# Substitutions in a nanobody designed against 2,3-dihydroxy-2,3-dihydro-phenylpropionate dehydrogenase

The target is 2,3-dihydroxy-2,3-dihydro-phenylpropionate dehydrogenase from Enterobacteriaceae.

Target sequence: MSDLHNESIFITGGGSGLGLALVERFIEEGAQVATLELSAAKVASLRQRFGEHILAVEGNVTCYADYQRAVDQILTRSGKLDCFIGNAGIWDHNASLVNTPAERLETGFHELFNVNVLGYLLGAKACAPALIASEGSMIFTLSMADISSSTLTGA

Starting nanobody, numbered sequentially: QVQLQESGGGLVQAGESLRLSCAASGGTSSIDNMGWFRQAPGKEREFVASINWSSGRSYAMDFVKGRFTISRDNSKNTLYLQMNSLKPEDTAVYYCAARRKNPPRTWFGLWDYWGQGTQVTVSS

Computed backbone of the complex, before any changes:
Amino acid sequence: MSDLHNESIFITGGGSGLGLALVERFIEEGAQVATLELSAAKVASLRQRFGEHILAVEGNVTCYADYQRAVDQILTRSGKLDCFIGNAGIWDHNASLVNTPAERLETGFHELFNVNVLGYLLGAKACAPALIASEGSMIFTLSMADISSSTLTGA
Amino acid sequence: QVQLQESGGGLVQAGESLRLSCAASGGTSSIDNMGWFRQAPGKEREFVASINWSSGRSYAMDFVKGRFTISRDNSKNTLYLQMNSLKPEDTAVYYCAARRKNPPRTWFGLWDYWGQGTQVTVSS
Repeated sequence: MSDLHNESIFITGGGSGLGLALVERFIEEGAQVATLELSAAKVASLRQRFGEHILAVEGNVTCYADYQRAVDQILTRSGKLDCFIGNAGIWDHNASLVNTPAERLETGFHELFNVNVLGYLLGAKACAPALIASEGSMIFTLSMADISSSTLTGA
Repeated sequence: QVQLQESGGGLVQAGESLRLSCAASGGTSSIDNMGWFRQAPGKEREFVASINWSSGRSYAMDFVKGRFTISRDNSKNTLYLQMNSLKPEDTAVYYCAARRKNPPRTWFGLWDYWGQGTQVTVSS
């Protein structure tokens, strides 16, 4: 049994893709897993699937108050936060680099990347006091880098 | 089993201070975190502050930050809440709670042990 059984873990975007895979794995390893998820349907699906093992909070990663509400719920239930994982969906248009016009790439990059970077910064800011108190950690994922190996993340 | 017993509540005037104590006994080596909760009349119980029992690192909610300080004395197995600059809004039953190192794998019931509560009343 891993040591995750006493860990309080907050992941953004846990309703699909890599985020959902991490939620599944951490719950299996015994962690208390919470997620901030924009889609009410995904929140409902997470609650139906995992029941009391997940704390699924509906909210927007570009909204600081939504982070605060999620962290407050985590702390009320567990008294601590050990890990924050910033895992906003970075790119899901299923677009081919080769087939996408250059002007579309620049526009799409700015829209999605700026939103995701803000989401990571707001999450880090909201979680930092609790993580300092627990001597916890922060992790930030890059969804494309996970698919294409490690050339972008270095992680 | 861990047993928790609060003391130090009472009636005070706004602006005054109180110090709550919570004596822990039985199996205290199994405690991961201890904390204070409060419940005002007609309201849901709310989290106030917590402390990691071994390290002494603590967290307090914003609505009491700067006014309340959580601490512990490992030699006496006692948790404290120093409450300064008390306001009528702080009137509540205050509960001591503890969570164990090997909690259930759910978000609910993580705080395994609870005291009986001590009344704090702040008059204007």

All structures are models, and every effect on binding comes from a computed interface score rather than an experiment.

## Round 1

D32L/W107F/F108P greatly reduces predicted binding relative to the starting design, the initial template. The variant cannot be placed reliably. In the template, CDR1 D32 hydrogen-bonds to target N6, while in CDR3, F108 contacts target E52 and W107 lies against target Q32, V33, A34, I54, L55, I74 and R77. Shrinking that extensively packed ring plausibly contributes, although no substitution is isolated.

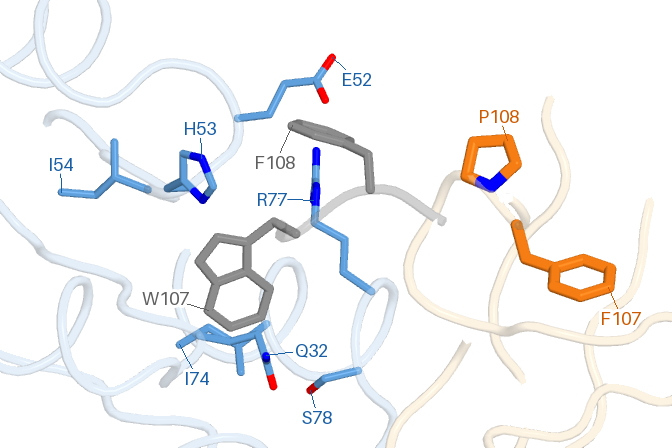
W107F/F108P, overlaid on the template pose near target Q32, E52 and I54, with old side chains gray, new ones orange and target residues blue. Each close-up shows one of several predicted models, with close polar atoms joined by dashes; the text goes by what most predictions agree on, which may be fewer bonds.

## Round 2

With R99V/R105N in CDR3, the modelled interface deteriorates sharply, and no dependable pose emerges. Template R99 hydrogen-bonds to target N6 and the S78 backbone, and R105 reaches the target E28 backbone. Both replacements are shorter and uncharged, but their effects cannot be separated.

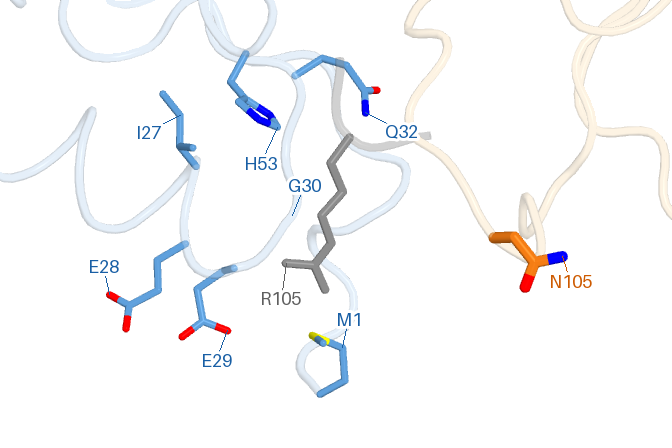
R105N, overlaid on the template pose beside target E28, G30 and H53.

## Round 3

R57N/R105M/W111T is far inferior by the score. The substitutions remove the CDR2 arginine that forms a salt bridge with target E135, the hydrogen-bonding group of R105, and the CDR3 tryptophan that packs against target S78 and G79. Any of these could matter, and the pose is too uncertain to reveal new contacts.

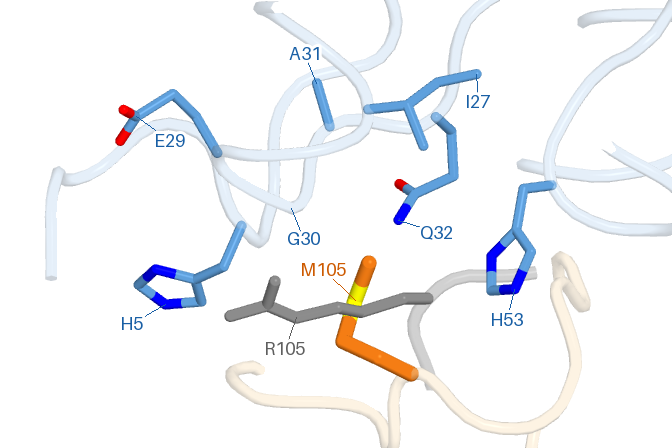
R105M, superimposed on the template pose near target I27, G30 and H53.

## Round 4

R99E is predicted to destabilize the complex severely, leaving no credible binding mode. Besides its hydrogen bonds, the nanobody's R99 sits close to the like-charged target K80, so a glutamate might seem complementary. The contacts do not explain the loss, and proximity to a lysine is evidently a poor guide to charge reversal here.

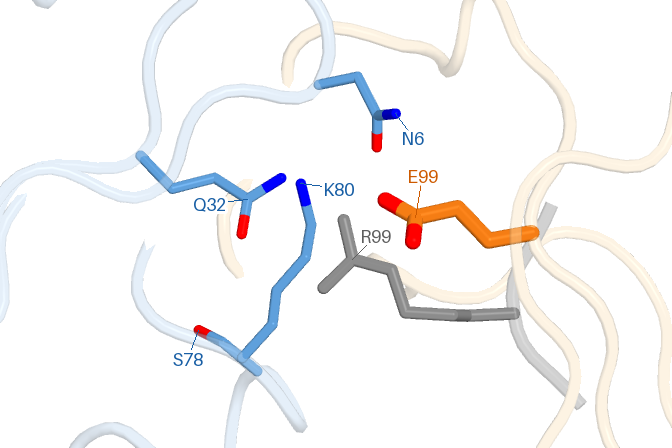
R99E with target N6, Q32, S78 and K80.

## Round 5

R99F/W107L is expected to reduce affinity drastically, and the variant's placement is unresolved. Leucine is hydrophobic but has neither the broad face of W107 nor its ring NH, the likely donor to the target V33 backbone. The simultaneous change at nanobody position 99 prevents a firm attribution.

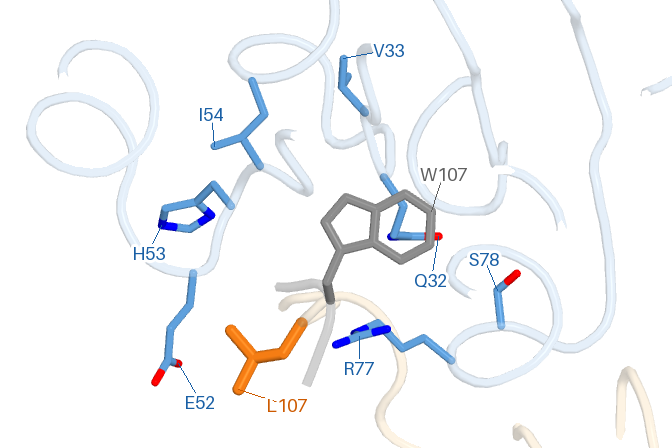
W107L, overlaid on the template pose among target V33, I54 and R77.

## Round 6

Predicted binding falls steeply with S50L/R99S/F108H, and the model settles on no trustworthy pose. In CDR2, S50 packs against target G79 and hydrogen-bonds to its backbone. A bulkier, nonpolar leucine may fit poorly there, though the two CDR3 substitutions could also be responsible.

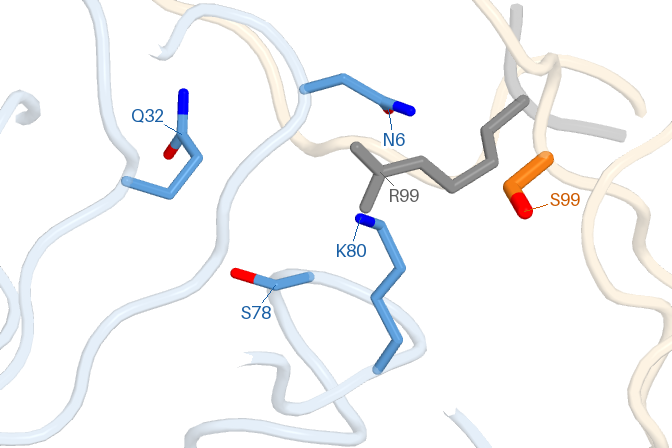
R99S near target N6, S78 and K80.

## Round 7

N33R/R105T improves the modelled interface, and the variant becomes the template. In CDR1, N33 only grazes target G79 and K80, whereas the longer R33 packs against both, despite the lysine's like charge. T105 gives up the bond to the target E28 backbone but stays against target G30 and hydrogen-bonds to H53. Nanobody Y59, M61 and T106 gain packing, while N102 loses its bond to target H5. The extra reach of R33 is a plausible, unisolated source of the gain.

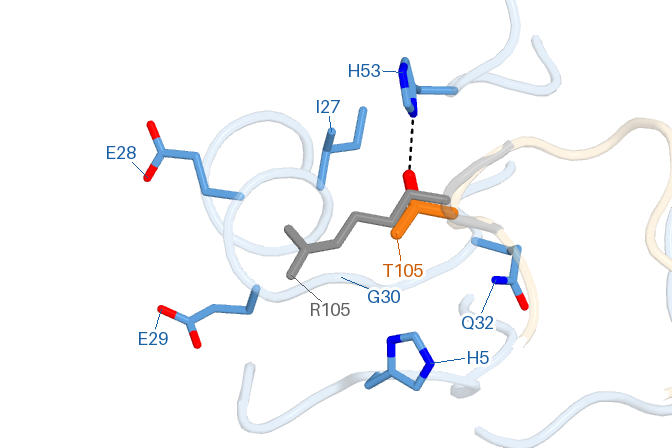
R105T beside target E28, G30 and H53.

## Round 8

P103Y/T105D in CDR3 is inferior to the new template by the score. P103 packs against target N6 and forms a backbone hydrogen bond to H5, whereas Y103 only packs against H5. D105 remains at target H53 but leaves G30. The nanobody's D32 also loses its bond to target N6, and L110 its contact with target Q32, suggesting that the loop sits less well without the rigid proline or with the added charge.

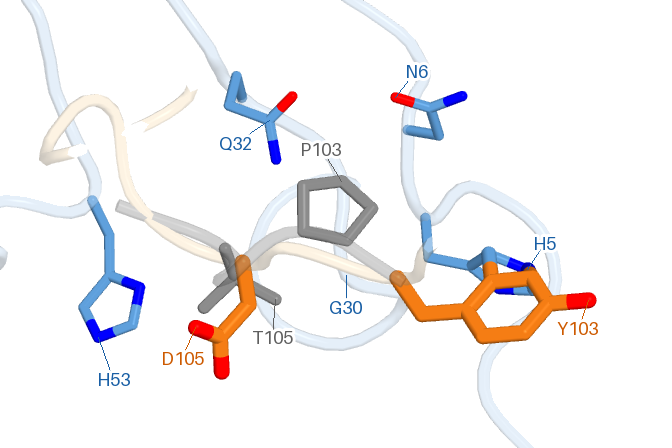
P103Y/T105D with target H5, N6, G30 and H53.

## Round 9

T105R/T106G/D112A, all in CDR3, is expected to enhance affinity and is carried forward. The restored R105 hydrogen-bonds to the backbones of target I27 and E28, whose helix-end carbonyls suit a positive donor. G106 largely relinquishes the threonine's packing on target E52 and H53, and P104 loses a backbone bond to target Q32. Nanobody position 112 makes no persistent contact as either residue. The arginine's bonds, glycine's flexibility or the removal of a negative charge could each contribute.

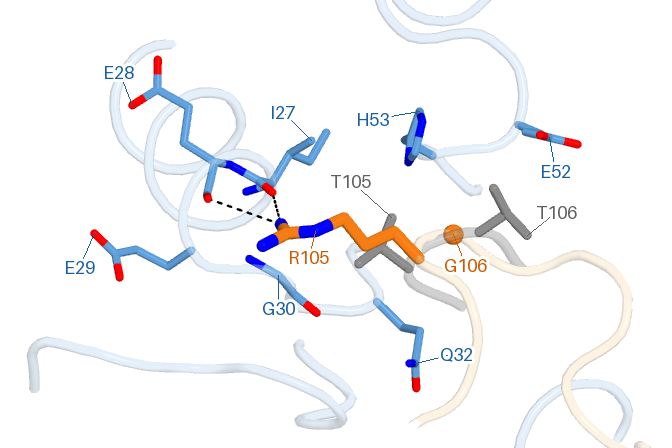
T105R/T106G near target I27, E28, E52 and H53.

## Round 10

Y59D/L110F reduces predicted binding dramatically, with no reliable complex obtained. In CDR2, Y59 covers a nonpolar patch formed by target L75, P129, A130 and A133, a poor setting for a short, charged aspartate. In CDR3, phenylalanine may be too large for the place L110 occupies against target Q32 and S78. Neither explanation is tested separately.

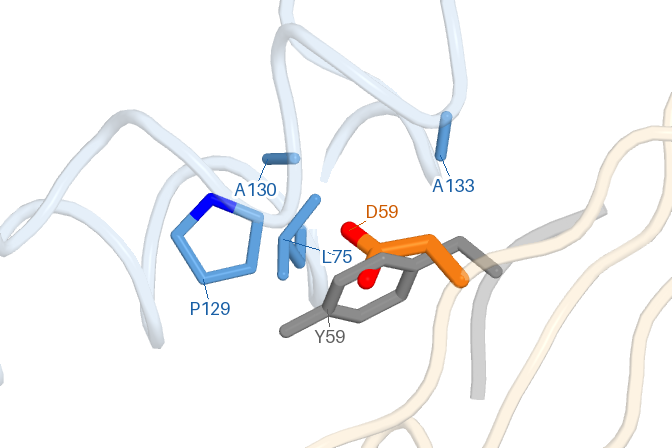
Y59D facing target L75, P129, A130 and A133.

## Round 11

F108D leaves predicted binding essentially unchanged, and the template is retained. The phenylalanine's packing against target E52 gives way to a close approach of like charges, while the neighbouring W107 gains contact with target S78. Tolerance of so different a side chain suggests that position 108 contributes little.

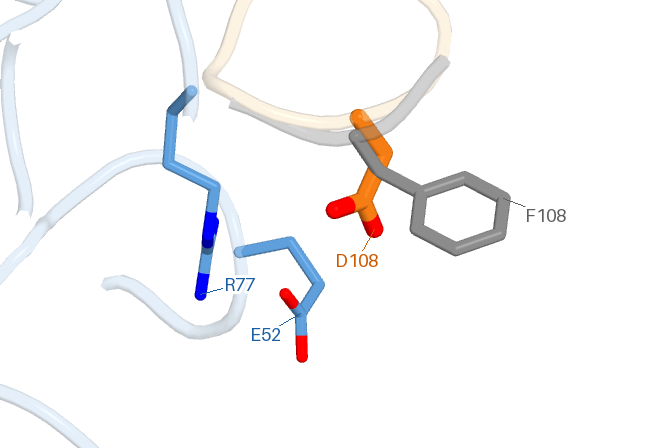
F108D with target E52 and R77.

## Round 12

S58D/F108L is comparable to the template by the score and is not adopted. L108 packs against target E52 as the phenylalanine does, and CDR2 position 58 only skims target A133 as either serine or aspartate. Both sites appear peripheral.

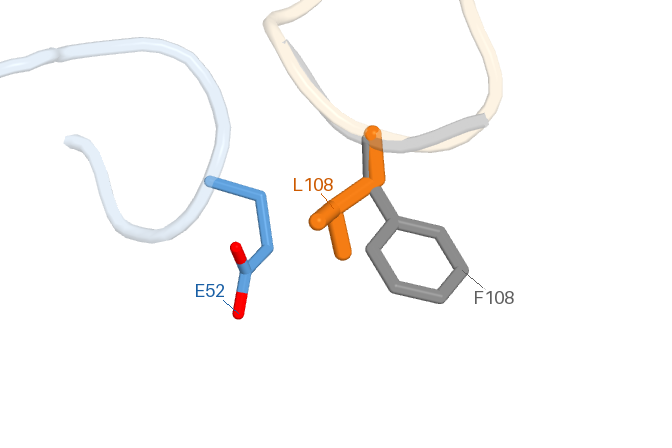
F108L next to target E52.

## Round 13

The modelled interface deteriorates greatly with W111H. The tryptophan packs against target S78 and hydrogen-bonds to the R77 backbone, whereas histidine makes only marginal contact. Framework F47 and M61 also lose packing on target T76 and L75, respectively, and R57 loses a bond to the target A133 backbone. A new bond from R99 to target Q32 does not compensate. The larger ring probably helps seat the nanobody against the end of this helix.

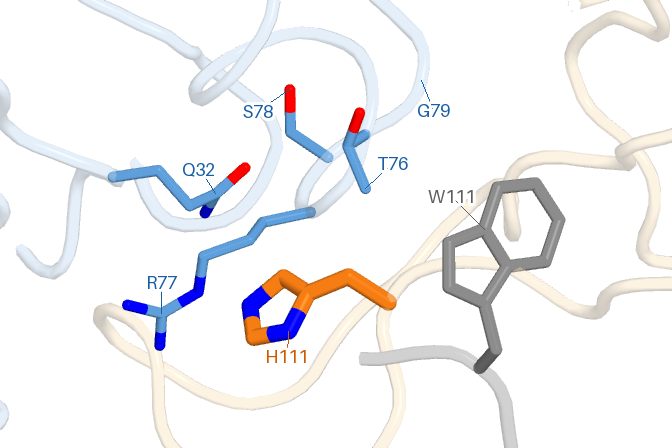
W111H beside target T76, R77, S78 and G79.

## Round 14

R57Q/S58T/W107T is predicted to destabilize the complex profoundly, and its pose is indeterminate. Glutamine cannot reproduce the R57 salt bridge to target E135, and threonine offers little of the packing surface of W107. Given the tolerance at position 58 in round 12, these two losses are the likelier causes.

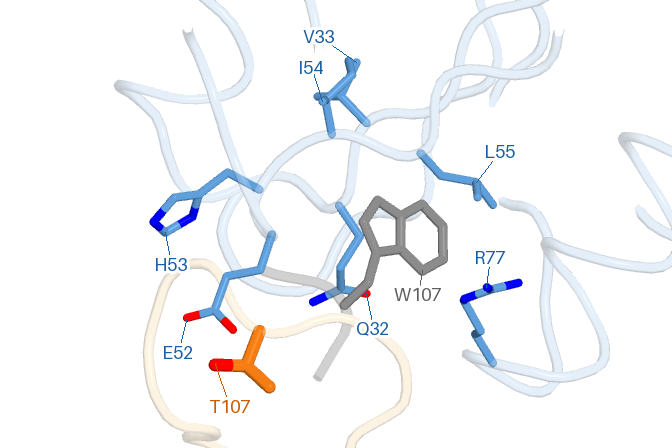
W107T, laid over the template pose near target V33, I54, L55 and R77.

## Round 15

With R105H, predicted binding is about the same, so the template keeps its arginine. The bonds to the target I27 and E28 backbones are exchanged for a bond to target H5 and packing against G30. This part of the target seems to offer alternative partners to different polar side chains.

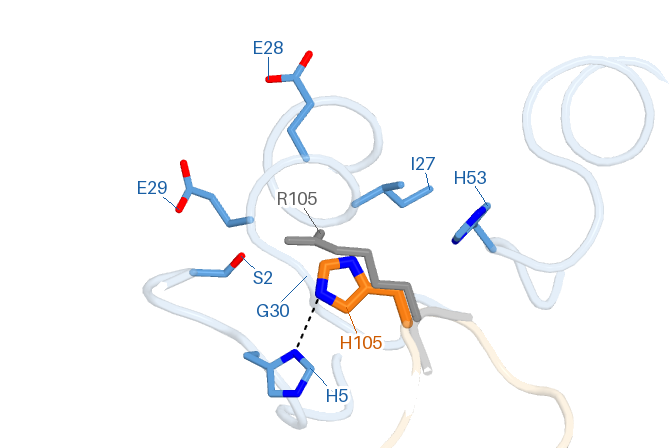
R105H among target H5, I27, E28 and G30.

## Round 16

S50N/G106A/L110V is expected to reduce affinity substantially. N50 keeps the bond to the target G79 backbone and A106 packs against target E52, but the shorter V110 contacts target S78 without reaching Q32. Elsewhere, nanobody F37, K101 and R105 gain contacts, while F47 and M61 lose packing and R105 loses its bond to target E28. The pattern suggests a shifted fit that cannot be assigned to one substitution.

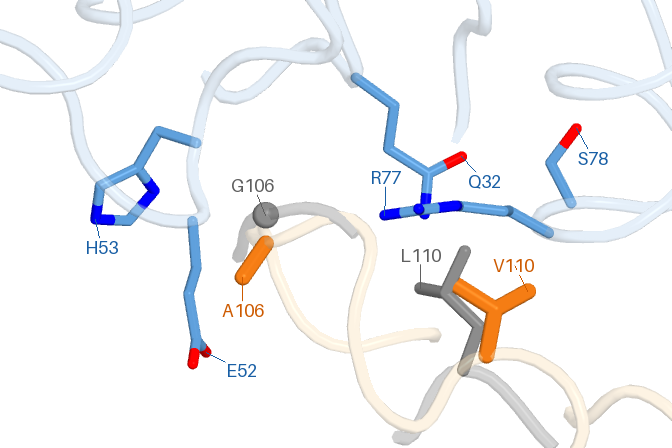
G106A/L110V with target Q32, E52, R77 and S78.

## Round 17

R99A improves predicted binding and yields the next template. Alanine makes no lasting target contact, so the arginine's bonds to target N6 and S78 disappear, along with its proximity to target K80. Nanobody S50, R105 and L110 gain packing on target G79, G30 and R77, respectively, while D32, R57 and Y59 each give up an interaction.

Relief of crowding or repulsion may outweigh these losses. Charge alone cannot account for this position, because R99E, made on the starting design before R33 was present, greatly reduces predicted binding.

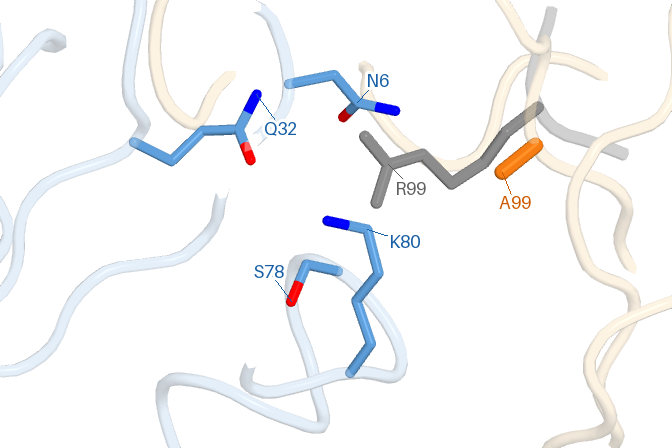
R99A near target N6, S78 and K80.

## Round 18

A99R/N102D/F108D is inferior by the score and is discarded. R99 recovers its hydrogen bonds and its closeness to target K80, D108 lies against the like-charged target E52, and position 102 remains at the fringe of target H5. Nanobody D32, Y59 and M61 regain contacts, but L110 loses target R77, and W111 loses target G79 and a bond to the T76 backbone. Since F108D alone is neutral on an earlier template, reversal of R99A is a likely contributor.

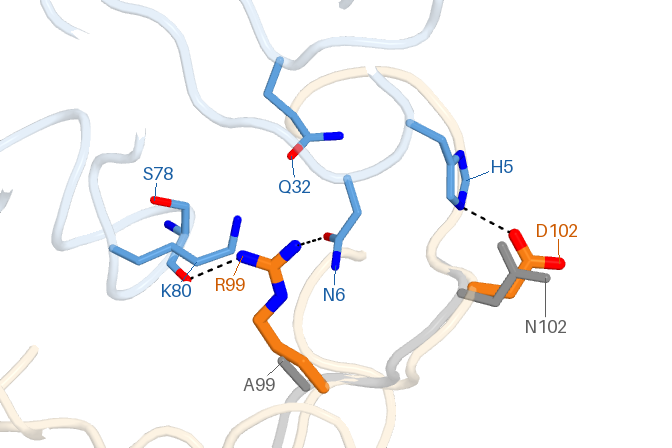
A99R/N102D with target H5, N6, S78 and K80.

## Final design and target preferences

The best design is the round 17 variant, which carries N33R/R99A/T106G/D112A. It has a confidently modelled interface and is far superior to the starting design by the score.

Final sequence: QVQLQESGGGLVQAGESLRLSCAASGGTSSIDRMGWFRQAPGKEREFVASINWSSGRSYAMDFVKGRFTISRDNSKNTLYLQMNSLKPEDTAVYYCAAARKNPPRGWFGLWAYWGQGTQVTVSS

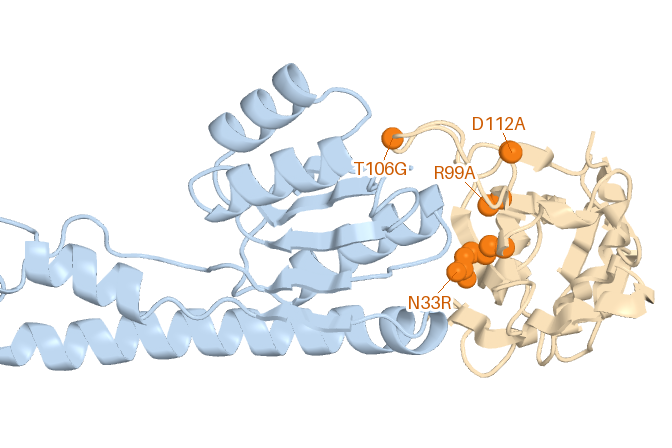
The final complex, with the target pale blue, the nanobody pale orange and side chains that differ from the start as orange spheres.

The predictions favor keeping both CDR3 tryptophans. W107 spans the target strands bearing V33 and I54 and the adjacent helix, while W111 packs at the end of that helix, beside target S78 and G79. The evidence is direct for W111, whereas W107 is replaced only in combinations, all with large predicted losses.

Around these anchors, the favored arrangement has leucine at nanobody position 110, a small hydrogen-bonding serine at 50 against target G79, and framework F47 and M61 along the target helix. Aromatic Y59 covers the nonpolar patch at target L75 and P129, and positively charged R57 pairs with target E135. These preferences rest on modelled contacts and, for some positions, combined substitutions.

Alanine is preferred to arginine at nanobody position 99 in the later template, even at the cost of hydrogen bonds. R33 against target G79 and K80, G106 and A112 accompany predicted gains, without individual proof. Position 105 accepts arginine or histidine, and positions 58 and 108 appear permissive. The predictions argue against smaller residues in place of either tryptophan and against glutamate at 99, and more tentatively against aspartate at 59, resizing positions 50 and 110, or replacing P103.